Target, the putative mRNA interferase YoeB from Bacteroidota: MEIEFSDQALKDLKYWKKTRNLKTQRRISDLLIAITASPFEGVGNPEKLKHQLTGYWSRKITKEHRIVYLPMIEKNTIIVISLRFHYS

Starting antibody Fv: VH: EVQLLESGGGLVQPGGSLRLTCATSGFTFSSSLLSWVRQAPGKGLEWVSSYNLFDGTTYYADSVKGRFTISRDNSKSTLSLHMNSLRAEDSALYFCAKSPFPLGPRVFFTSWGQGTLVTVSS VL: DIQMTQSPSTLSASVGDRVTITCRASQSISKDLAWYQQKPGKAPKLLIYTAYYLQSGVPSRFSGSGSGTEFTLTISSLQPDDFATYYCQHFGNIPTTFGQGTKVEIK

A model of the two together, with the target as the first chain:
């Protein structure tokens, strides 16, 4: 599947690069690879989101941070929405 | 659909110069990671250069560093490889290739062009 | 720099055979290995990434395994479309390097 990034997701990527936290950057890269391979299962505790985010999924980066993404299976595309903070 | 189309190959004398161009479509150019990979006749694959278009970082193989320059044109969604001081060992089919994310230095290739042939001979 | 060594260099096999190709890294690359298939006159095609993830559209007879320094590509039942040259690639850091290739020929 192809990955696309929202404007917010691109801002979050810039944030992670500025931190120079190589371990977290590696974790994000691993999670994006896993999402591309299987959007609904795999590493990072994939979780189907509820309420206003029904249809969206998340993966755990750290205790404080998640990747939020929207699988669009018919378009063979995954849209990454954000890579910072915990949504709730 | 991701499409990559290389052009600009040809015959050149040692010490000469060429500019290769990769025309792209089907993805967001300015937030991608694109690369040049070459294959000498009858030989294997060799990574040449990468451009993380999202953060502006460029990478070069030691064999081409100082002689080749990777560049981009956002208005035309094209990647270029400016090759100077060409040598016989630079003769190869040059592929443009796309990585799935703009997250260097981890670079692997999900889409490839068909290549453009460069021949360096006297 | 990390060197990638494939074995065998050439392999003769029949349709229906189980085929295994080995790739060794000169130092640990964790699971940062990709496999490509290339046919004469064509661009390479990604088969496997991260040692074991199957690229979309690749037949399930292809599988990958390994970590650290030793990796394998397996074709469980060779088909006529699988006669090609196969390359491994490490991608954990720059420079990324490829193995020298394994040509799979019809017996």
């Amino acid at each position: 599947m192809e990955i696309e990034f929202s404007d917010q997701a691109l801002k979050d990527l810039k944030y992670w690069k500025k931190t120079r936290n190589l371990k977290t950057q590696r974790r994000i890269s691993d999670l994006l690879i896993a999402i591309t391979a299987s959007p609904f299962e795999g590493v990072g505790n994939p979780e189907k989101l509820k309420h206003q985010l029904t249809g969206y999924w998340s993966r755990k980066i750290t205790k404080e941070h998640r990747i939020v993404y929207l699988p669009m299976i018919e378009k063979n595309t995954i849209i990454v929405i954000s890579l910072r903070f915990h949504y709730s | 659909e991701v499409q990559l189309l290389e052009s600009g190959g040809g015959l050149v004398q040692p010490g000469g110069s060429l500019r290769l161009t990769c025309a792209t479509s089907g993805f967001t150019f300015s937030s991608s990671l694109l690369s040049w990979v070459r294959q000498a006749p009858g030989k294997g694959l060799e990574w040449v250069s990468s451009y993380n278009l999202f953060d502006g970082t460029t990478y070069y193989a030691d064999s081409v560093k100082g002689r080749f320059t990777i560049s981009r044109d956002n208005s035309k969604s094209t990647l270029s490889l400016h090759m100077n001081s060409l040598r016989a060992e630079d003769s190869a089919l040059y592929f443009c290739a796309k990585s799935p994310f703009p997250l260097g230095p981890r670079v692997f290739f999900t889409s490839w062009g068909q290549g453009t042939l460069v021949t360096v001979s006297s | 720099d990390i060197q990638m060594t494939q074995s065998p260099s050439t392999l003769s096999a029949s349709v229906g055979d189980r085929v295994t190709i080995t790739c060794r890294a000169s130092q640990s690359i964790s699971k940062d290995l990709a496999w490509y298939q290339q046919k004469p006159g064509k661009a390479p095609k990604l088969l496997i990434y991260t040692a074991y993830y199957l690229q979309s559209g690749v037949p399930s007879r292809f599988s990958g395994s390994g970590s650290g320094t030793e990796f394998t590509l397996t074709i469980s039942s060779l088909q006529p479309d699988d006669f090609a040259t196969y390359y491994c690639q490490h991608f954990g850091n720059i420079p990324t390097t490829f193995g020298q290739g394994t040509k799979v020929e019809i017996k």

The site comprised two helical stretches, Leu10 to Lys17 and Leu22 to Ala37, and the N-terminal strand containing Glu2, Ile3 and Phe5. Antibody residues are labelled VH or VL and numbered sequentially along each chain; unlabelled residues belong to the target. All structures and binding outcomes were computed, and none was measured. Each variant was compared with the baseline, the best design up to that point.

## Variant 1

VH Ser31→Leu and VH Phe108→Asn replaced residues lying against Leu10 and Ile33, respectively. The predicted consequence was greatly weakened binding. No reliable pose emerged, leaving the cause uncertain, although asparagine would be a poor partner for the nonpolar Ile33.

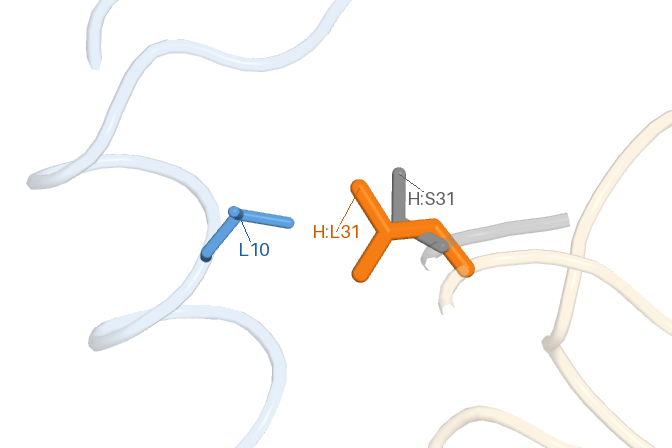
VH Ser31→Leu beside Leu10, with the old side chain gray, the new one orange and target residues blue. Each close-up shows one of several predicted models, with close polar atoms joined by dashes; the description keeps to bonds found in a majority of the models.

## Variant 2

VH Lys98→Tyr removed a salt bridge to Glu2, and VL Ser30→Tyr altered a position with no stable contact. The variant was predicted to perform like the baseline and was not retained. VH Tyr98 made no lasting contact and VL Tyr30 only grazed Arg26. The salt bridge may have been dispensable, or offset by new CDR-H3 packing on Ile3, Leu13 and Thr36.

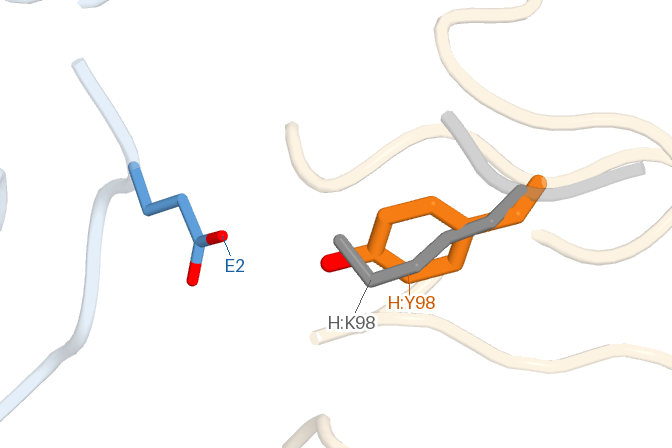
VH Lys98→Tyr shown with Glu2.

## Variant 3

VH Arg106→Gln replaced a residue that paired with Asp30, hydrogen-bonded to Ser29 and lay against the like-charged Arg26. VL Tyr49→Trp replaced one that contacted Ile33 and Ala37 and hydrogen-bonded to the Ala37 backbone. The model suggested that these changes severely hindered recognition. Both original polar groups were gone, but without a dependable pose neither change could be singled out.

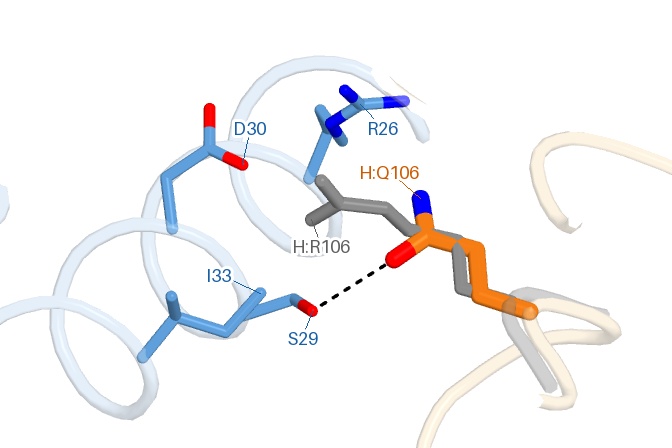
VH Arg106→Gln shown with Arg26, Ser29, Asp30 and Ile33.

## Variant 4

VH Phe54→Ser removed a ring resting on Leu10, Leu13 and Lys14, while VL Thr50→Phe enlarged a residue at the edge of Ile33. Per the model, affinity was probably unaltered, and the baseline stood. VH Ser54 kept only a marginal contact with Lys14, whereas VL Phe50 packed on Ile33 and backbone hydrogen bonds formed with Ile3 and Glu4. Gains and losses may have cancelled.

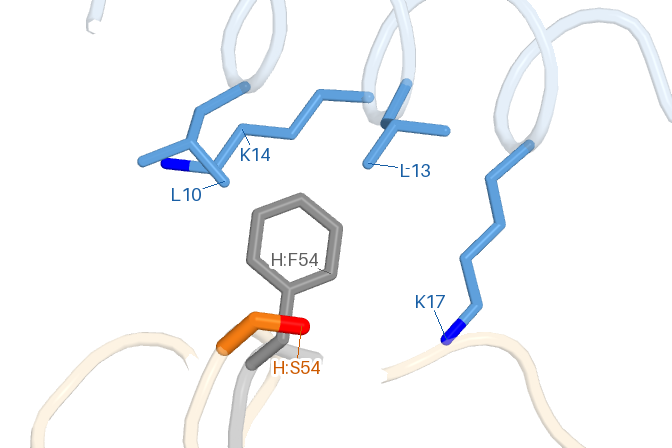
VH Phe54→Ser shown with Leu10, Leu13, Lys14 and Lys17.

## Variant 5

VH Asp55→Trp removed a salt bridge to Lys17, and VH Pro100→Leu altered a residue without persistent contacts. Carrying both, the antibody formed a stronger predicted interaction and became the baseline.

VH Trp55 lay across Leu13, Lys14 and Lys17, and VH Leu100 reached Ile3, Ile33 and Thr36. VL Ser56 also gained a hydrogen bond to the Met1 backbone. Lysine's long hydrocarbon stem can support an aromatic ring, and added nonpolar burial at the two positions plausibly outweighed the lost charge pair.

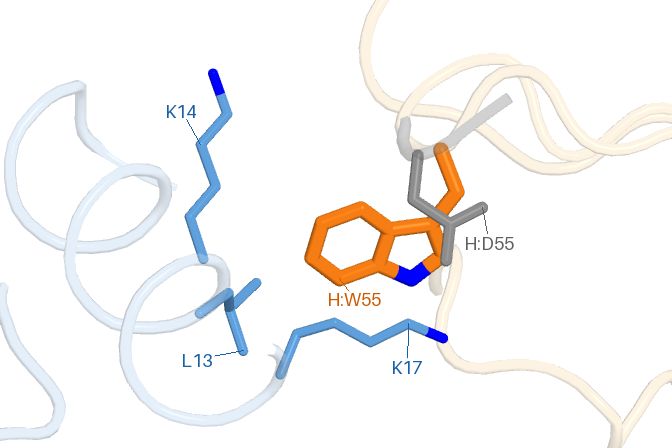
VH Asp55→Trp shown with Leu13, Lys14 and Lys17.

## Variant 6

VH Leu103→Thr shortened a side chain touching Leu13 and Ser29, and VH Thr110→Lys replaced one just reaching Glu2. Following these changes, the modelled complex showed impaired binding. VH Thr103 retained only Leu13, and VH Lys110 brushed Met1 and Glu2 without forming a salt bridge. Reduced packing, with no charge pair to compensate, was a likely cause.

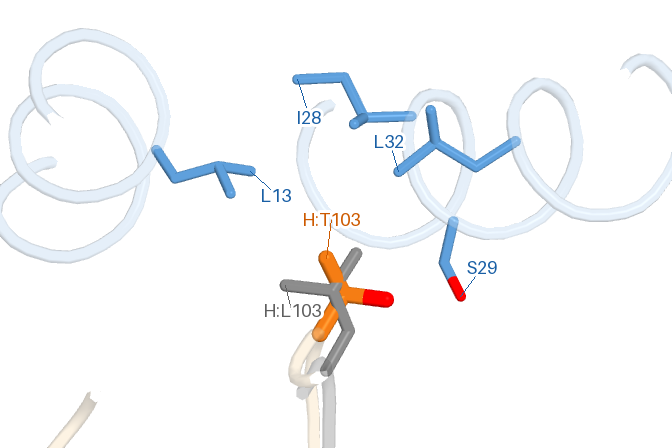
VH Leu103→Thr shown with Leu13, Ile28, Ser29 and Leu32.

## Variant 7

VH Thr28→Arg replaced a residue hydrogen-bonded to Glu4, while VH Phe54→Val and VH Trp55→Ala removed the rings covering Leu10, Leu13, Lys14 and Lys17. Weaker binding was the predicted consequence. VH Arg28 paired with Asp7 and bonded to the Phe5 backbone, but neither smaller residue reached Leu13. The new polar contacts apparently could not make up for thinner coverage of this helix.

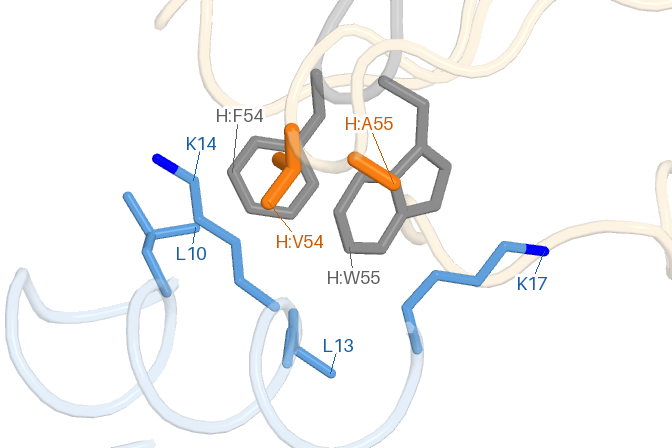
VH Phe54→Val and VH Trp55→Ala shown with Leu10, Leu13, Lys14 and Lys17.

## Variant 8

VL Tyr53→Leu replaced a ring spanning Ile33, Ala34 and Ala37, and VL Ser56→Asn altered the hydrogen-bond partner of the Met1 backbone. This variant underperformed the baseline in the prediction. VL Leu53 touched only Ala37, and VL Asn56 bonded to Asn76 instead. A broad ring may suit the shallow, alanine-rich surface better than a branched chain.

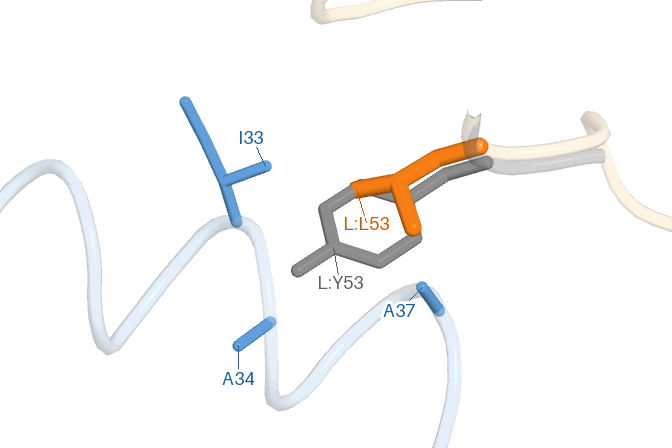
VL Tyr53→Leu shown with Ile33, Ala34 and Ala37.

## Variant 9

VH Phe101→Leu altered a residue packed among Ile3, Phe5, Leu32 and Ile33, and VH Gly104→Leu added a side chain where there was no stable contact. The model suggested enhanced recognition, and both changes were carried forward.

VH Leu101 kept all those partners except Phe5, and VH Leu104 remained unengaged, so these contacts did not explain the gain. A slight repositioning may have helped, since hydrogen bonds appeared from VH Thr110 to Glu2 and from VL Tyr49 to Thr36.

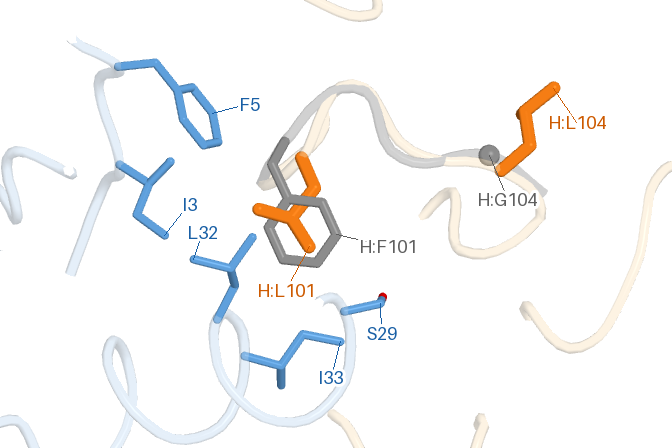
VH Phe101→Leu and VH Gly104→Leu shown with Ile3, Phe5, Ser29, Leu32 and Ile33.

## Variant 10

VH Trp55→Val, VH Phe108→Ala and VH Thr110→Ser shrank residues that, respectively, rested on Lys14 and Lys17, grazed Ile33 and hydrogen-bonded to Glu2. Per the model, affinity probably fell sharply. VH Val55 and VH Ala108 had no stable contacts, VH Ser110 lost the hydrogen bond, and VH Leu100 came off Ile33. These losses may have compounded one another.

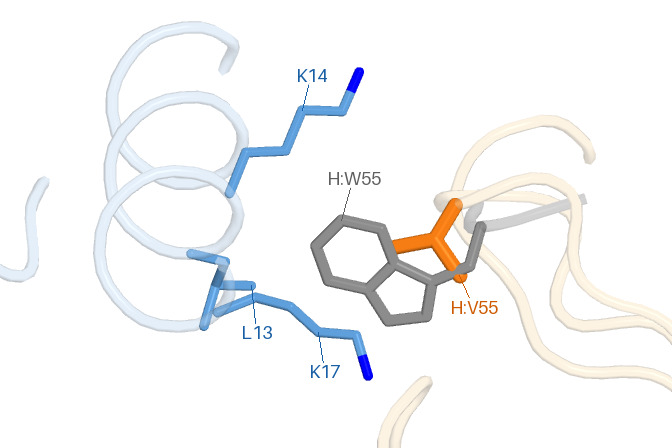
VH Trp55→Val shown with Leu13, Lys14 and Lys17.

## Variant 11

VH Pro102→Thr replaced a residue contacting Phe5, VH Val107→Leu one without stable contacts, and VL Asp32→Tyr one salt-bridged to Arg26. With all three, the predicted interaction was stronger, and this variant became the baseline.

VH Thr102 settled against Ser29 and Leu32, VL Tyr32 hydrogen-bonded to Asp30, and VH Leu107 stayed unengaged. CDR-H3 shifted its contacts, with VH Leu100 taking over Ile3 and Leu32 and VH Leu101 moving to Phe5. Removing the proline constraint may have allowed a better fit, although that change was not tested alone.

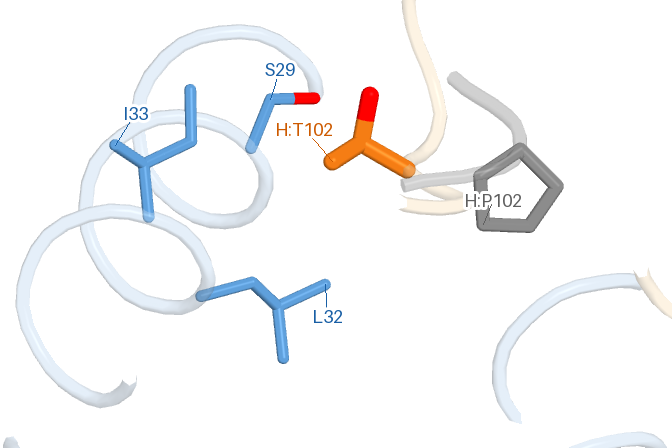
VH Pro102→Thr shown with Ser29, Leu32 and Ile33, the old binder superimposed on the new pose.

## Variant 12

VH Phe108→Leu replaced a ring contacting Ile33, and VL Ser56→Tyr replaced the residue bonded to the Met1 backbone. Binding of the modelled complex was impaired. Both VH Leu108 and VL Tyr53 lost Ile33, while VL Tyr56 merely skimmed Met1 and Asn76. Hydrophobicity alone seemed insufficient at VH 108, though the missing hydrogen bond could also have mattered.

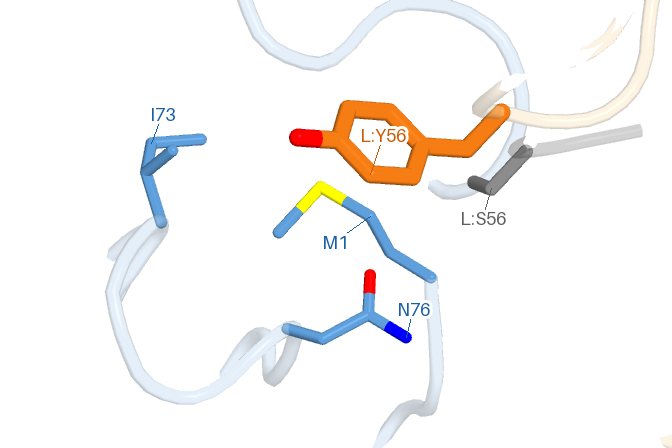
VL Ser56→Tyr shown with Met1, Ile73 and Asn76.

## Variant 13

VH Leu101→Met altered the partner of Phe5, and VH Arg106→Ile replaced a residue lying on Ile33 near Arg26. The predicted consequence was preserved binding, and the baseline was kept. Both new side chains maintained the earlier packing, suggesting that nonpolar contact sufficed in this pose. Removing the like-charge pairing brought no evident net benefit.

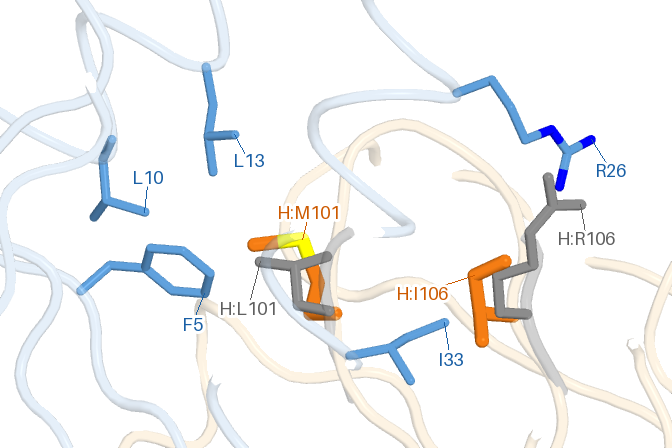
VH Leu101→Met and VH Arg106→Ile shown with Phe5, Leu10, Leu13, Arg26 and Ile33.

## Variant 14

VH Leu104→Thr shortened a residue that now packed on Gln25 and Arg26. It was combined with VH Phe108→Ile and VL Thr50→Leu, at positions that respectively contacted and grazed Ile33. The variant was predicted to underperform the baseline. VH Thr104 kept its backbone bond to Ser29 but lost Gln25. VL Leu50 gained Ile33, yet VH Ile108 and VL Tyr53 did not hold it, probably a net loss of packing.

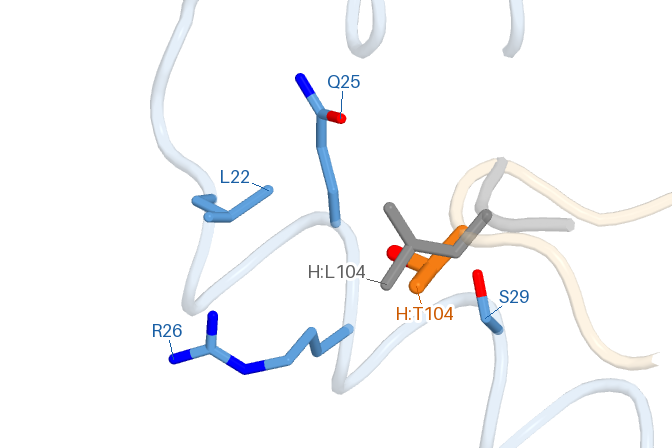
VH Leu104→Thr shown with Leu22, Gln25, Arg26 and Ser29.

## Variant 15

VH Phe27→Ile altered a marginal contact with Glu4, and VL Tyr53→Val removed the ring over Ile33, Ala34 and Ala37. VH Leu103→Ile replaced a residue now seated among Leu13, Trp16, Lys17, Gln25 and Ile28. The model suggested that recognition was hindered.

VH Ile103 kept its packing but lost a backbone bond to Lys17, VH Ile27 made no stable contact, and VL Val53 reached only Ala37. Hydrogen bonds to Met1, Glu4 and Thr36 also disappeared, so the cost was probably distributed.

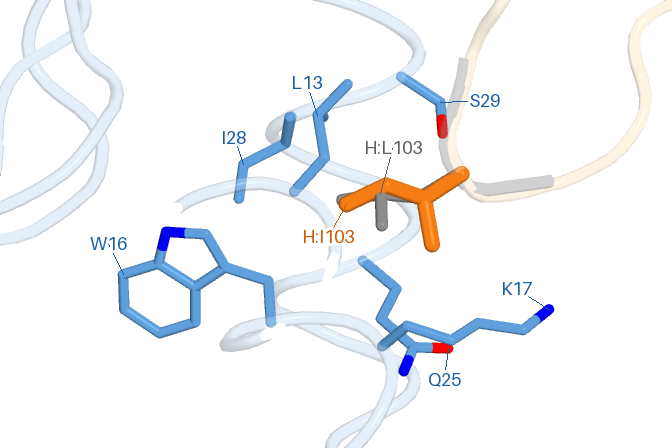
VH Leu103→Ile shown with Leu13, Trp16, Lys17, Gln25, Ile28 and Ser29.

## Variant 16

VH Leu100→Ser replaced a residue packed among Ile3, Leu32, Ile33 and Thr36. VL Tyr49→Trp and VL Ser56→Leu replaced residues hydrogen-bonded to Thr36 and Ala37, and to Met1, respectively. Per the model, affinity probably dropped steeply. VH Ser100 scarcely reached Thr36, VL Trp49 kept its packing without the hydrogen bonds, and VL Leu56 only brushed Met1. Lost burial and lost polar anchors plausibly both contributed.

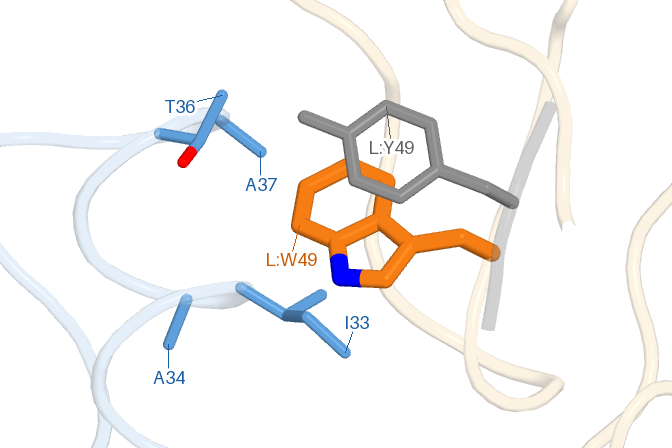
VL Tyr49→Trp shown with Ile33, Ala34, Thr36 and Ala37.

## Best design and site preferences

Variant 11 was the best design, with a confidently modelled interface and far stronger predicted binding than the start. It carried VH Asp55→Trp, VH Pro100→Leu, VH Phe101→Leu, VH Pro102→Thr, VH Gly104→Leu, VH Val107→Leu and VL Asp32→Tyr.

Its sequence: VH: EVQLLESGGGLVQPGGSLRLTCATSGFTFSSSLLSWVRQAPGKGLEWVSSYNLFWGTTYYADSVKGRFTISRDNSKSTLSLHMNSLRAEDSALYFCAKSLLTLLPRLFFTSWGQGTLVTVSS VL: DIQMTQSPSTLSASVGDRVTITCRASQSISKYLAWYQQKPGKAPKLLIYTAYYLQSGVPSRFSGSGSGTEFTLTISSLQPDDFATYYCQHFGNIPTTFGQGTKVEIK

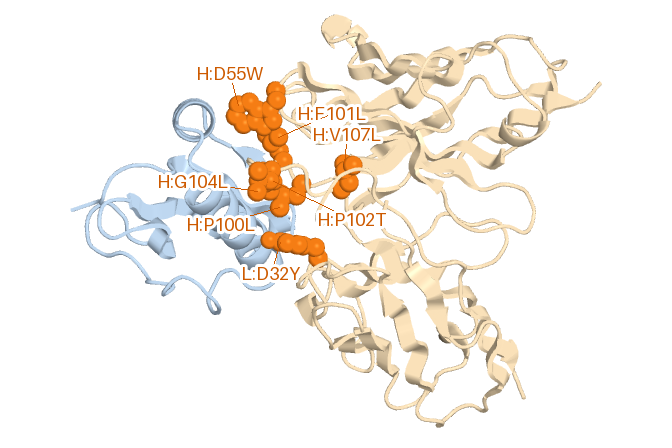
The final complex, with the target pale blue, the antibody pale orange and side chains differing from the start as orange spheres.

Although no change was tested alone, the predictions favored broad nonpolar coverage of this target. CDR-H3 supplied much of it: VH Leu100 against Ile3, Leu32, Ile33 and Thr36, leucine or methionine at VH 101 against Phe5, VH Leu103 between the helices, and VH Leu104 on Gln25 and Arg26. Aromatic residues were preferred on either side, with VH Trp55 and, less clearly, VH Phe54 over Leu10 to Lys17, and VH Phe108, VL Tyr49 and VL Tyr53 around Ile33 and Ala37.

The favored polar contacts were mostly hydrogen bonds, including those from VL Tyr49 to Thr36 and Ala37, VL Ser56 to Met1, and VL Tyr32 to Asp30. Salt bridges to Glu2, Lys17 and Arg26 appeared replaceable. The predictions argued against small or polar side chains at VH 100 and VH 103, aliphatic replacements for VH Trp55, VH Phe108 or VL Tyr53, and bulkier residues that forfeit the hydrogen bonds of VL Tyr49 and VL Ser56.